# Reading a minibinder interface on phosphopantetheine adenylyltransferase

The target, from *Alkalilimnicola ehrlichii*: MAIVAVYPGTFDPLTNGHADLVQRSCRLFDRLIVAVAAYPSPSKRPAFTLDERLALAREVLKDMPGVEVEAFDTLLVDFVRARGATVILRGLRAVSDFEHEFQLASMNRQLIEEVETVFLTPAEQHAYISSSLVREVAALGGDVTRFVPPVVARALARRYSGPNRDGDGDGQGG

The starting 70-residue minibinder: MTLKEIVAQSDNAVDAIKAILEYVRELYASGEADDEKDQTIIKKKGDTYRVEFAGETVPLPFNKTYRDRQ

Here is the predicted structure of the unmutated complex.
């Protein structure tokens, strides 16, 4: 029987931590739907629009078999049920985040009992990466190429760069 | 130490999971486990938990999460 999993998030932006988790999950599920929330947090300035977040995620994940990218603007439980998914995938960045993620997963008890929450830890080199950290570093002019896929790094550079993009300067020797 | 032994020393699922995650971090740091190959997987369905690591699967047979009687 095919196992369909949903990986929900804002992905603003998608990071190397997110991509690593998706790659690791390919061994666990027959289909993985990366479900991009249509609405970012109202208390934060988003780096990217929904359409930009979808395009970046699709480009990054295009070579991962069984991975799809969709937007959602409904309750997570309704989205999961509508796709026949039996798994919700969550990531844990560090041990200290576990209590928070566990509490959020316990609030999902309103999901049908056939739905399992699967938590994966990222590789240690990605454990500290969050989208908010990436946005902060990029906005301050910092180099984020180690934290995000190359297409995301280029998109962030354009979002926060100065007025002139002439010349061949954005490679940084990379 | 094994995942079973860690679970046996714990009073609830959350504490067991936290202890397992700390143990696994130590194995990565010492090189006894490879964080690219030896992934920790925590599965929750309802109030039932299990943890998988390096070919070992341990159910967490606690009646409650970490909320002790008040």
């Amino acid at each position: 029987m095919a196992i369909v999993a949903v990986y929900p998030g804002t992905f603003d932006p998608l990071t190397n931590g997110h991509a690593d988790l998706v790659q690791r999950s390919c061994r666990l599920f027959d289909r993985l739907i990366v479900a991009v929330a249509a609405y970012p947090s109202p208390s934060k300035r988003p780096a990217f629009t929904l359409d930009e977040r979808l395009a970046l995620a699709r480009e990054v994940l295009k070579d991962m078999p069984g991975v799809e990218v969709e937007a959602f603007d409904t309750l997570l439980v309704d989205f999961v049920r509508a796709r026949g998914a039996t798994v919700i995938l969550r990531g844990l960045r560090a041990v200290s985040d576990f209590e928070h993620e566990f509490q959020l997963a316990s609030m999902n008890r309103q999901l049908i009992e056939e739905v399992e929450t699967v938590f994966l830890t990222p590789a240690e080199q990605h454990a500290y990466i969050s989208s908010s950290l990436v946005r902060e570093v990029a906005a301050l002019g910092g180099d984020v190429t180690r934290f995000v896929p190359p297409v995301v790094a280029r998109a962030l550079a354009r979002r926060y760069s100065g007025p002139n993009r002439d010349g061949d300067g954005d490679g940084q020797g990379g | 130490m094994t995942l079973k032994e860690i679970v046996a020393q714990s009073d609830n699922a959350v504490d067991a999971i936290k202890a397992i995650l700390e143990y696994v971090r130590e194995l990565y740091a010492s090189g006894e486990a490879d964080d690219e190959k030896d992934q920790t997987i925590i599965k929750k369905k309802g109030d039932t938990y299990r943890v998988e690591f390096a070919g070992e699967t341990v159910p967490l047979p606690f009646n409650k999460t970490y909320r002790d009687r008040q």

The binder's second helix rests on target V95, F98, E99 and F102, a mostly hydrophobic helical surface. Its first strand makes backbone hydrogen bonds with target T117 and F119, while its loops reach target R24, R109 and E124.

Every structure and binding outcome here is computed; none is measured. Each trial applies one or more swaps to the working design, the best variant so far.

## 1. E22V and D47Y

Binder E22, in helix 2, grazes target V95, while loop residue D47 forms a salt bridge with target R109. The variant is predicted to perform worse than the working design and is set aside.

V22 makes no lasting contact, and Y47 packs against and hydrogen-bonds to target R109. Losing the charge pair may be the cost, though neither swap is tested alone.

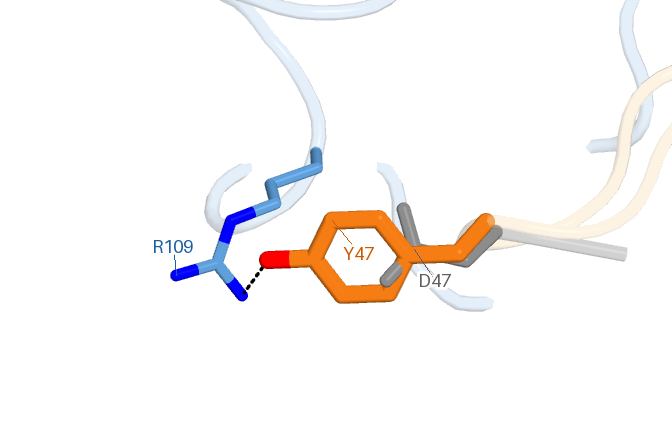
D47Y beside target R109, with the old side chain gray, the new one orange and the target blue. Each close-up shows one of several predicted models, with close polar atoms joined by dashes; a bond that most other predictions lack is treated as absent in the text.

## 2. I17L

Binder I17, in helix 2, lies against target F98. The I17L variant shows reduced predicted binding, so isoleucine stays.

Leucine still reaches target F98, but salt bridges to target R24 and E116 disappear elsewhere. Moving the side chain's branch point may subtly reseat the binder.

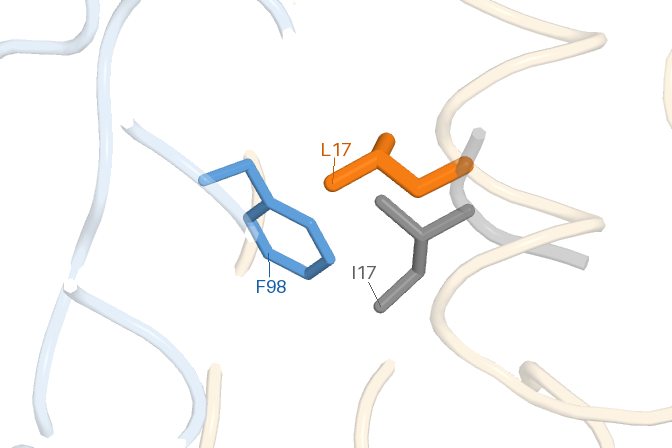
I17L beside target F98.

## 3. T40Q and K45H

Binder loop residue T40 brushes target F119, L120 and T121; K45, in strand 1, rests on target E114 and E116. Given these swaps, predicted binding drops sharply, and both are discarded.

The binder can no longer be placed reliably, so contacts offer no explanation. Removing a positive charge beside the glutamates is one possible cause.

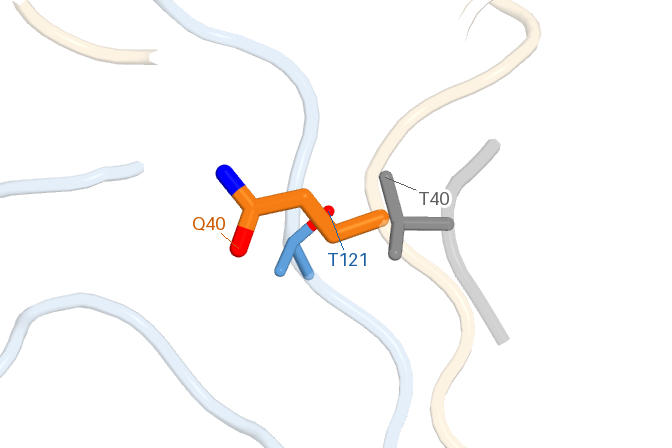
T40Q with target T121.

## 4. V14M

Binder V14, in helix 2, sits against target F98 and F102. Calculations indicate that V14M disfavors complex formation, so valine remains.

Methionine touches target V95, F98 and E99 but leaves F102, and binder K18 loses its salt bridge to target E99. The longer side chain probably crowds its helical neighbors away from their partners.

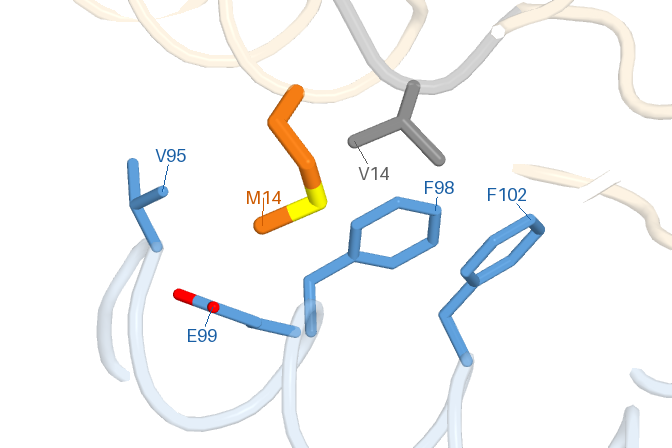
V14M among target V95, F98, E99 and F102.

## 5. D35K and R50N

Binder loop residue D35 hydrogen-bonds with target R24 and E124, and R50, in strand 2, pairs with target E116. With both swaps, the modelled complex is far weaker, and neither is kept.

No dependable arrangement emerges. Lysine near target R24 may be repelled, and asparagine cannot preserve the salt bridge, but these effects cannot be separated.

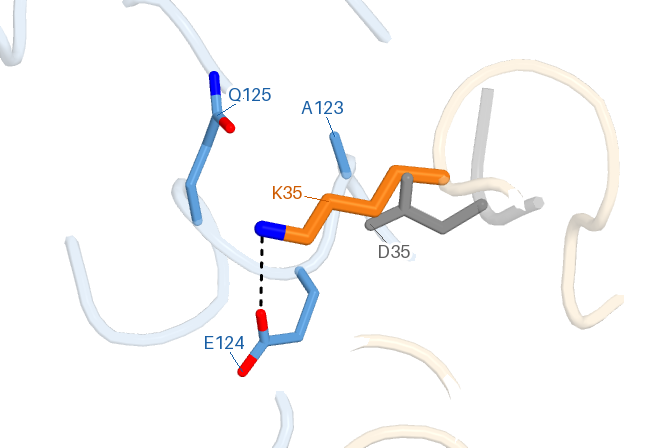
D35K with target A123, E124 and Q125.

## 6. K44L

Binder K44, in strand 1, touches target F102 and A105 and shares a backbone hydrogen bond with target T117. The K44L variant is predicted to outperform the working design and replaces it.

Leucine retains the backbone bond and the contact with target A105, while binder I17 now reaches target F102. This largely nonpolar patch probably accommodates an uncharged side chain more easily than lysine, which is costly to remove from water.

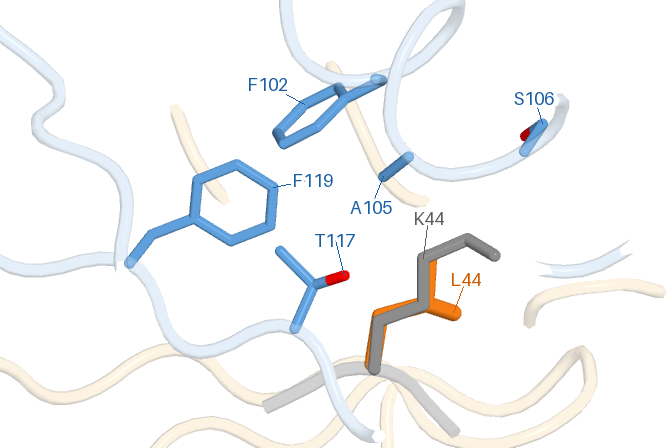
K44L among target F102, A105, T117 and F119.

## 7. V14I, Q39I and Y49F

Binder V14 and strand 2 residue Y49 both touch target F102; loop residue Q39 skims target R24, L28 and L120. The variant shows essentially unchanged predicted binding and is not adopted.

I14 and F49 each contact target F98 and F102, and I39 leans on target R24. Binder I17 and K18 lose aromatic contacts, however, so gains and losses may cancel.

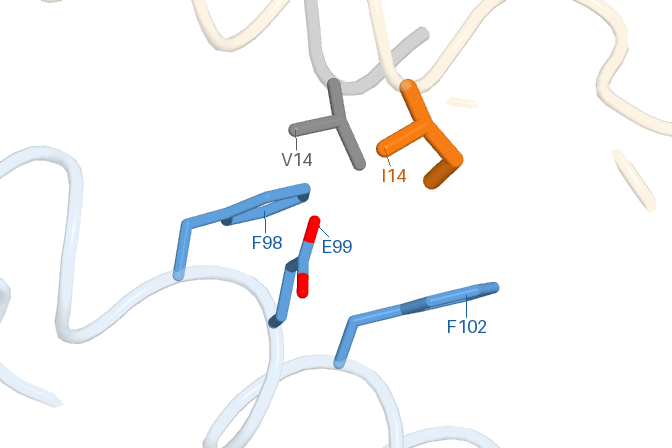
V14I beside target F98, E99 and F102.

## 8. T40L and Y49F

Binder T40 lies at the fringe of target F119, L120 and T121, and Y49 meets target F102. Given these swaps, predicted binding rises, and both carry forward.

L40 remains peripheral, while F49 spans target F98 and F102. Shedding the hydroxyl plausibly suits this aromatic patch. Yet Y49F brings no net gain with its partners in trial 7, so the credit belongs to the pair.

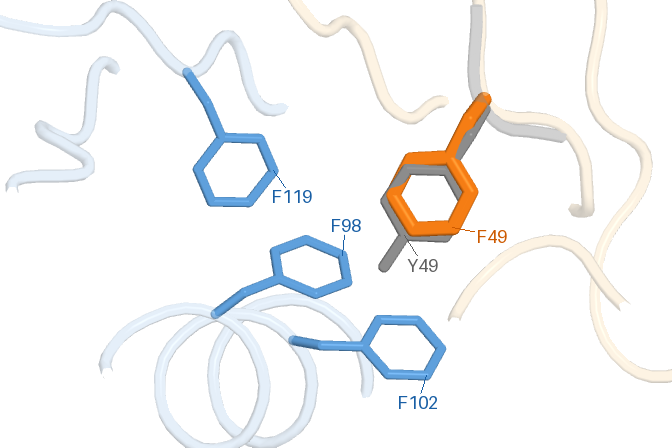
Y49F among target F98, F102 and F119.

## 9. D35S and F62L

Binder D35 now forms a salt bridge with target R24 and touches target A123 and E124. Loop residue F62 lies against target F102 and R109. Calculations indicate that the swaps favor complex formation, and both join the working design.

S35 keeps only a backbone hydrogen bond to target R24, and L62 only the contact with target F102. Binder Q39 gains contacts with target R24 and L120, so smaller side chains may let other residues settle closer.

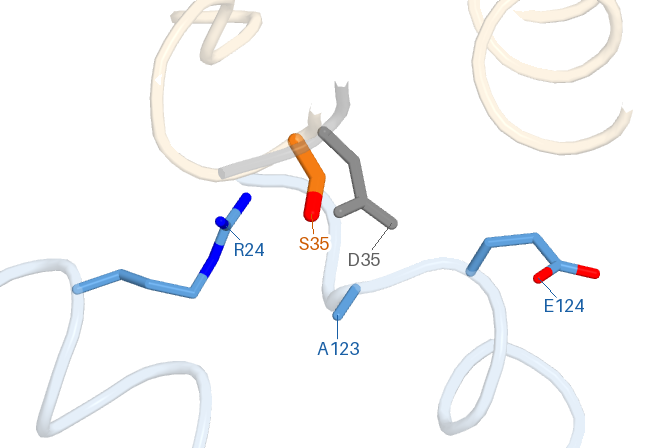
D35S beside target R24, A123 and E124.

## 10. I17V and S35D

Binder I17 touches target F98, and the backbone of S35 bonds to target R24. With these swaps, the modelled complex is about as tight as before, and the working design stands.

Valine still meets target F98, and aspartate restores the salt bridge to target R24. Valine may be tolerated because it branches as isoleucine does, although opposing effects could also be cancelling.

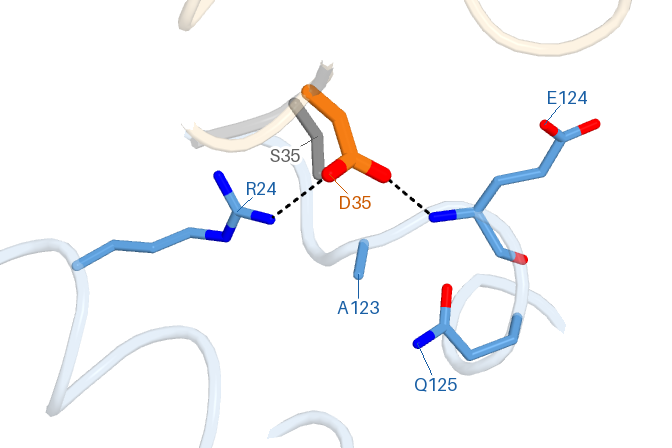
S35D with target R24, A123, E124 and Q125.

## 11. I17R and L44Y

Binder I17 rests on target F98; L44 lies against target F102 and R109 while pairing with target T117. The variant is predicted to perform far worse than the working design and is dropped.

Its placement is too uncertain to read contacts from. Forcing arginine's charge into a hydrophobic site is a likely problem, though tyrosine's hydroxyl could contribute.

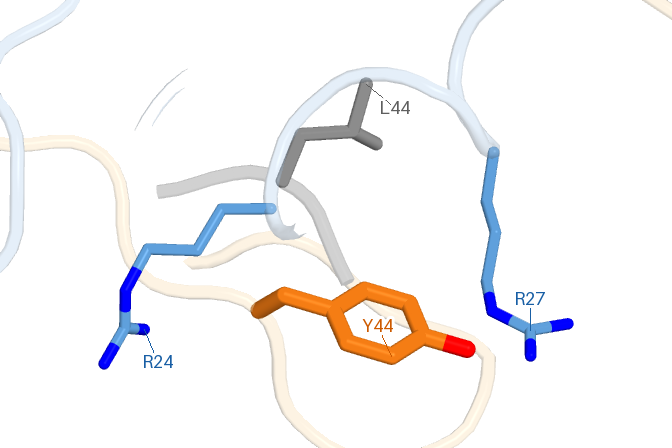
L44Y with target R24 and R27, the old binder superimposed on the new pose.

## 12. L21H, R25M and Q39F

In binder helix 2, L21 contacts target L92, V95 and F98, and R25 grazes target R93, A94 and A127. Binder Q39 hydrogen-bonds to target R24 and touches target L120. The variant shows reduced predicted binding and is not retained.

H21 trades target F98 for A94, M25 reaches target T121, and F39 lies on target R24 and R27. A more polar residue at 21 or the lost hydrogen bond at 39 could explain the decline.

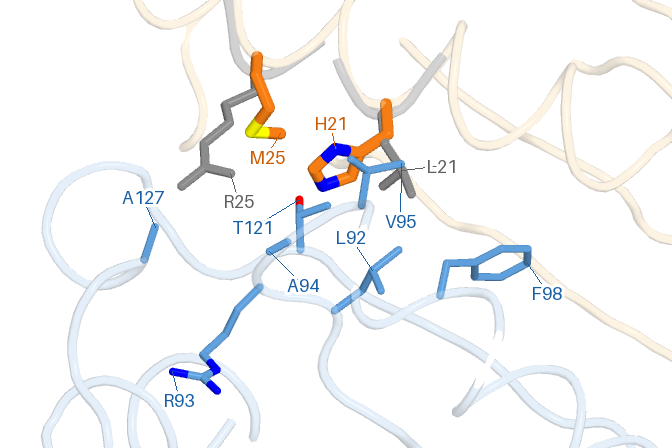
L21H and R25M among target L92, A94, V95, F98 and T121.

## 13. E22Q, R25L and K43R

Binder E22 touches target V95, R25 makes only glancing contact around target A94, and strand 1 residue K43 rests on target E116. Given these swaps, predicted binding rises, and all three are kept.

Q22 stays on target V95, L25 settles against target A94, and R43 adds a salt bridge to target E116. Nonpolar packing and charge pairing may both help, but their shares are unknown.

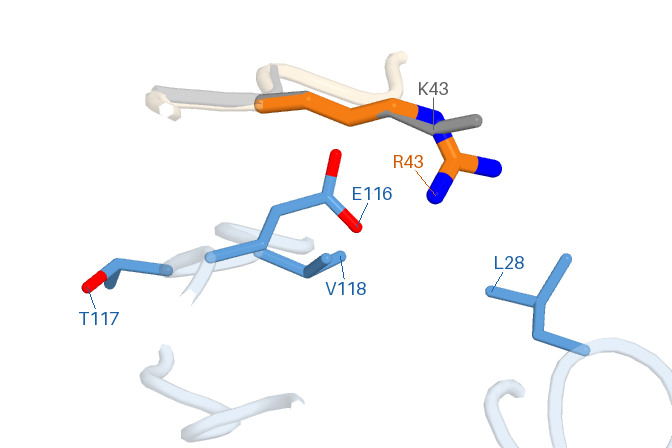
K43R with target L28, E116, T117 and V118.

## 14. I17V and L44F

Binder I17 meets target F98, and L44 meets target F102 and R109. Calculations indicate that the swaps are roughly neutral toward complex formation, so neither is adopted.

V17 preserves its contact, while F44 adds target A105 and keeps the backbone bond to target T117. Both sites appear to allow some variation in hydrophobic size.

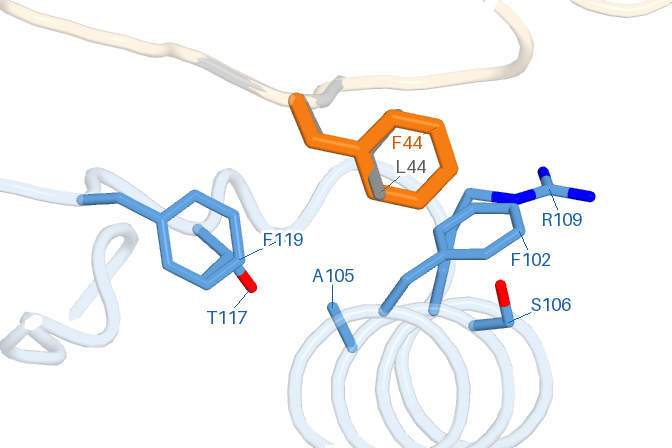
L44F among target F102, A105, R109 and T117.

## 15. Q22E, L44F and D68E

Binder Q22 touches target V95, L44 touches target F102 and R109, and loop residue D68 has no persistent partner. With these swaps, the modelled complex is essentially no different, and the working design stays.

E22 loosens its contact with target V95, E68 remains uninvolved, and F44 again adds target A105. As in trial 14, the larger ring seems to fit without clear benefit.

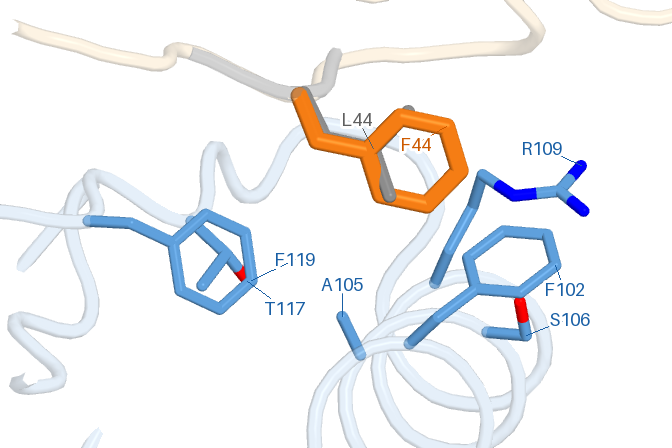
L44F with target F102, A105, S106, R109 and F119.

## The resulting design and what the target wants

The best design comes from trial 13 and is predicted to bind far better than the start. It carries E22Q, R25L, D35S, T40L, K43R, K44L, Y49F and F62L.

Its sequence: MTLKEIVAQSDNAVDAIKAILQYVLELYASGEADSEKDQLIIRLKGDTFRVEFAGETVPLPLNKTYRDRQ

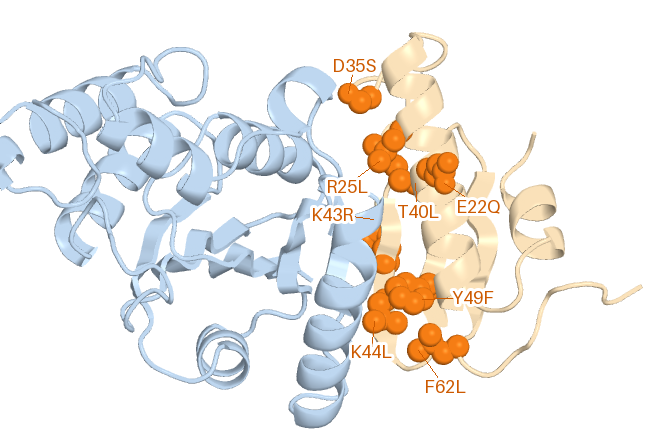
The final complex, with the target pale blue, the binder pale orange and side chains that differ from the start as orange spheres.

The predictions favor a hydrophobic face over target V95, F98 and F102: β-branched residues at binder positions 14 and 17, leucine at 21 and phenylalanine at 49. Leucines at 25 and 62 border this face, though their support comes from combined swaps.

They also favor a strand whose positions 42 and 44 pair with the backbone of target F119 and T117, with a nonpolar side chain at 44. Leucine there is the only gain isolated by a single swap. Around this core, charges are complementary: binder K18 meets target E99, binder R43 and K45 meet target E116, and binder D47 meets target R109. Serine or aspartate suits binder position 35, near target R24.

The predictions argue against methionine at 14 and leucine at 17. With less certainty, because the swaps come in groups, they also discourage positive charge at 17 or 35, histidine at 21, and giving up the charges at 45, 47 or 50.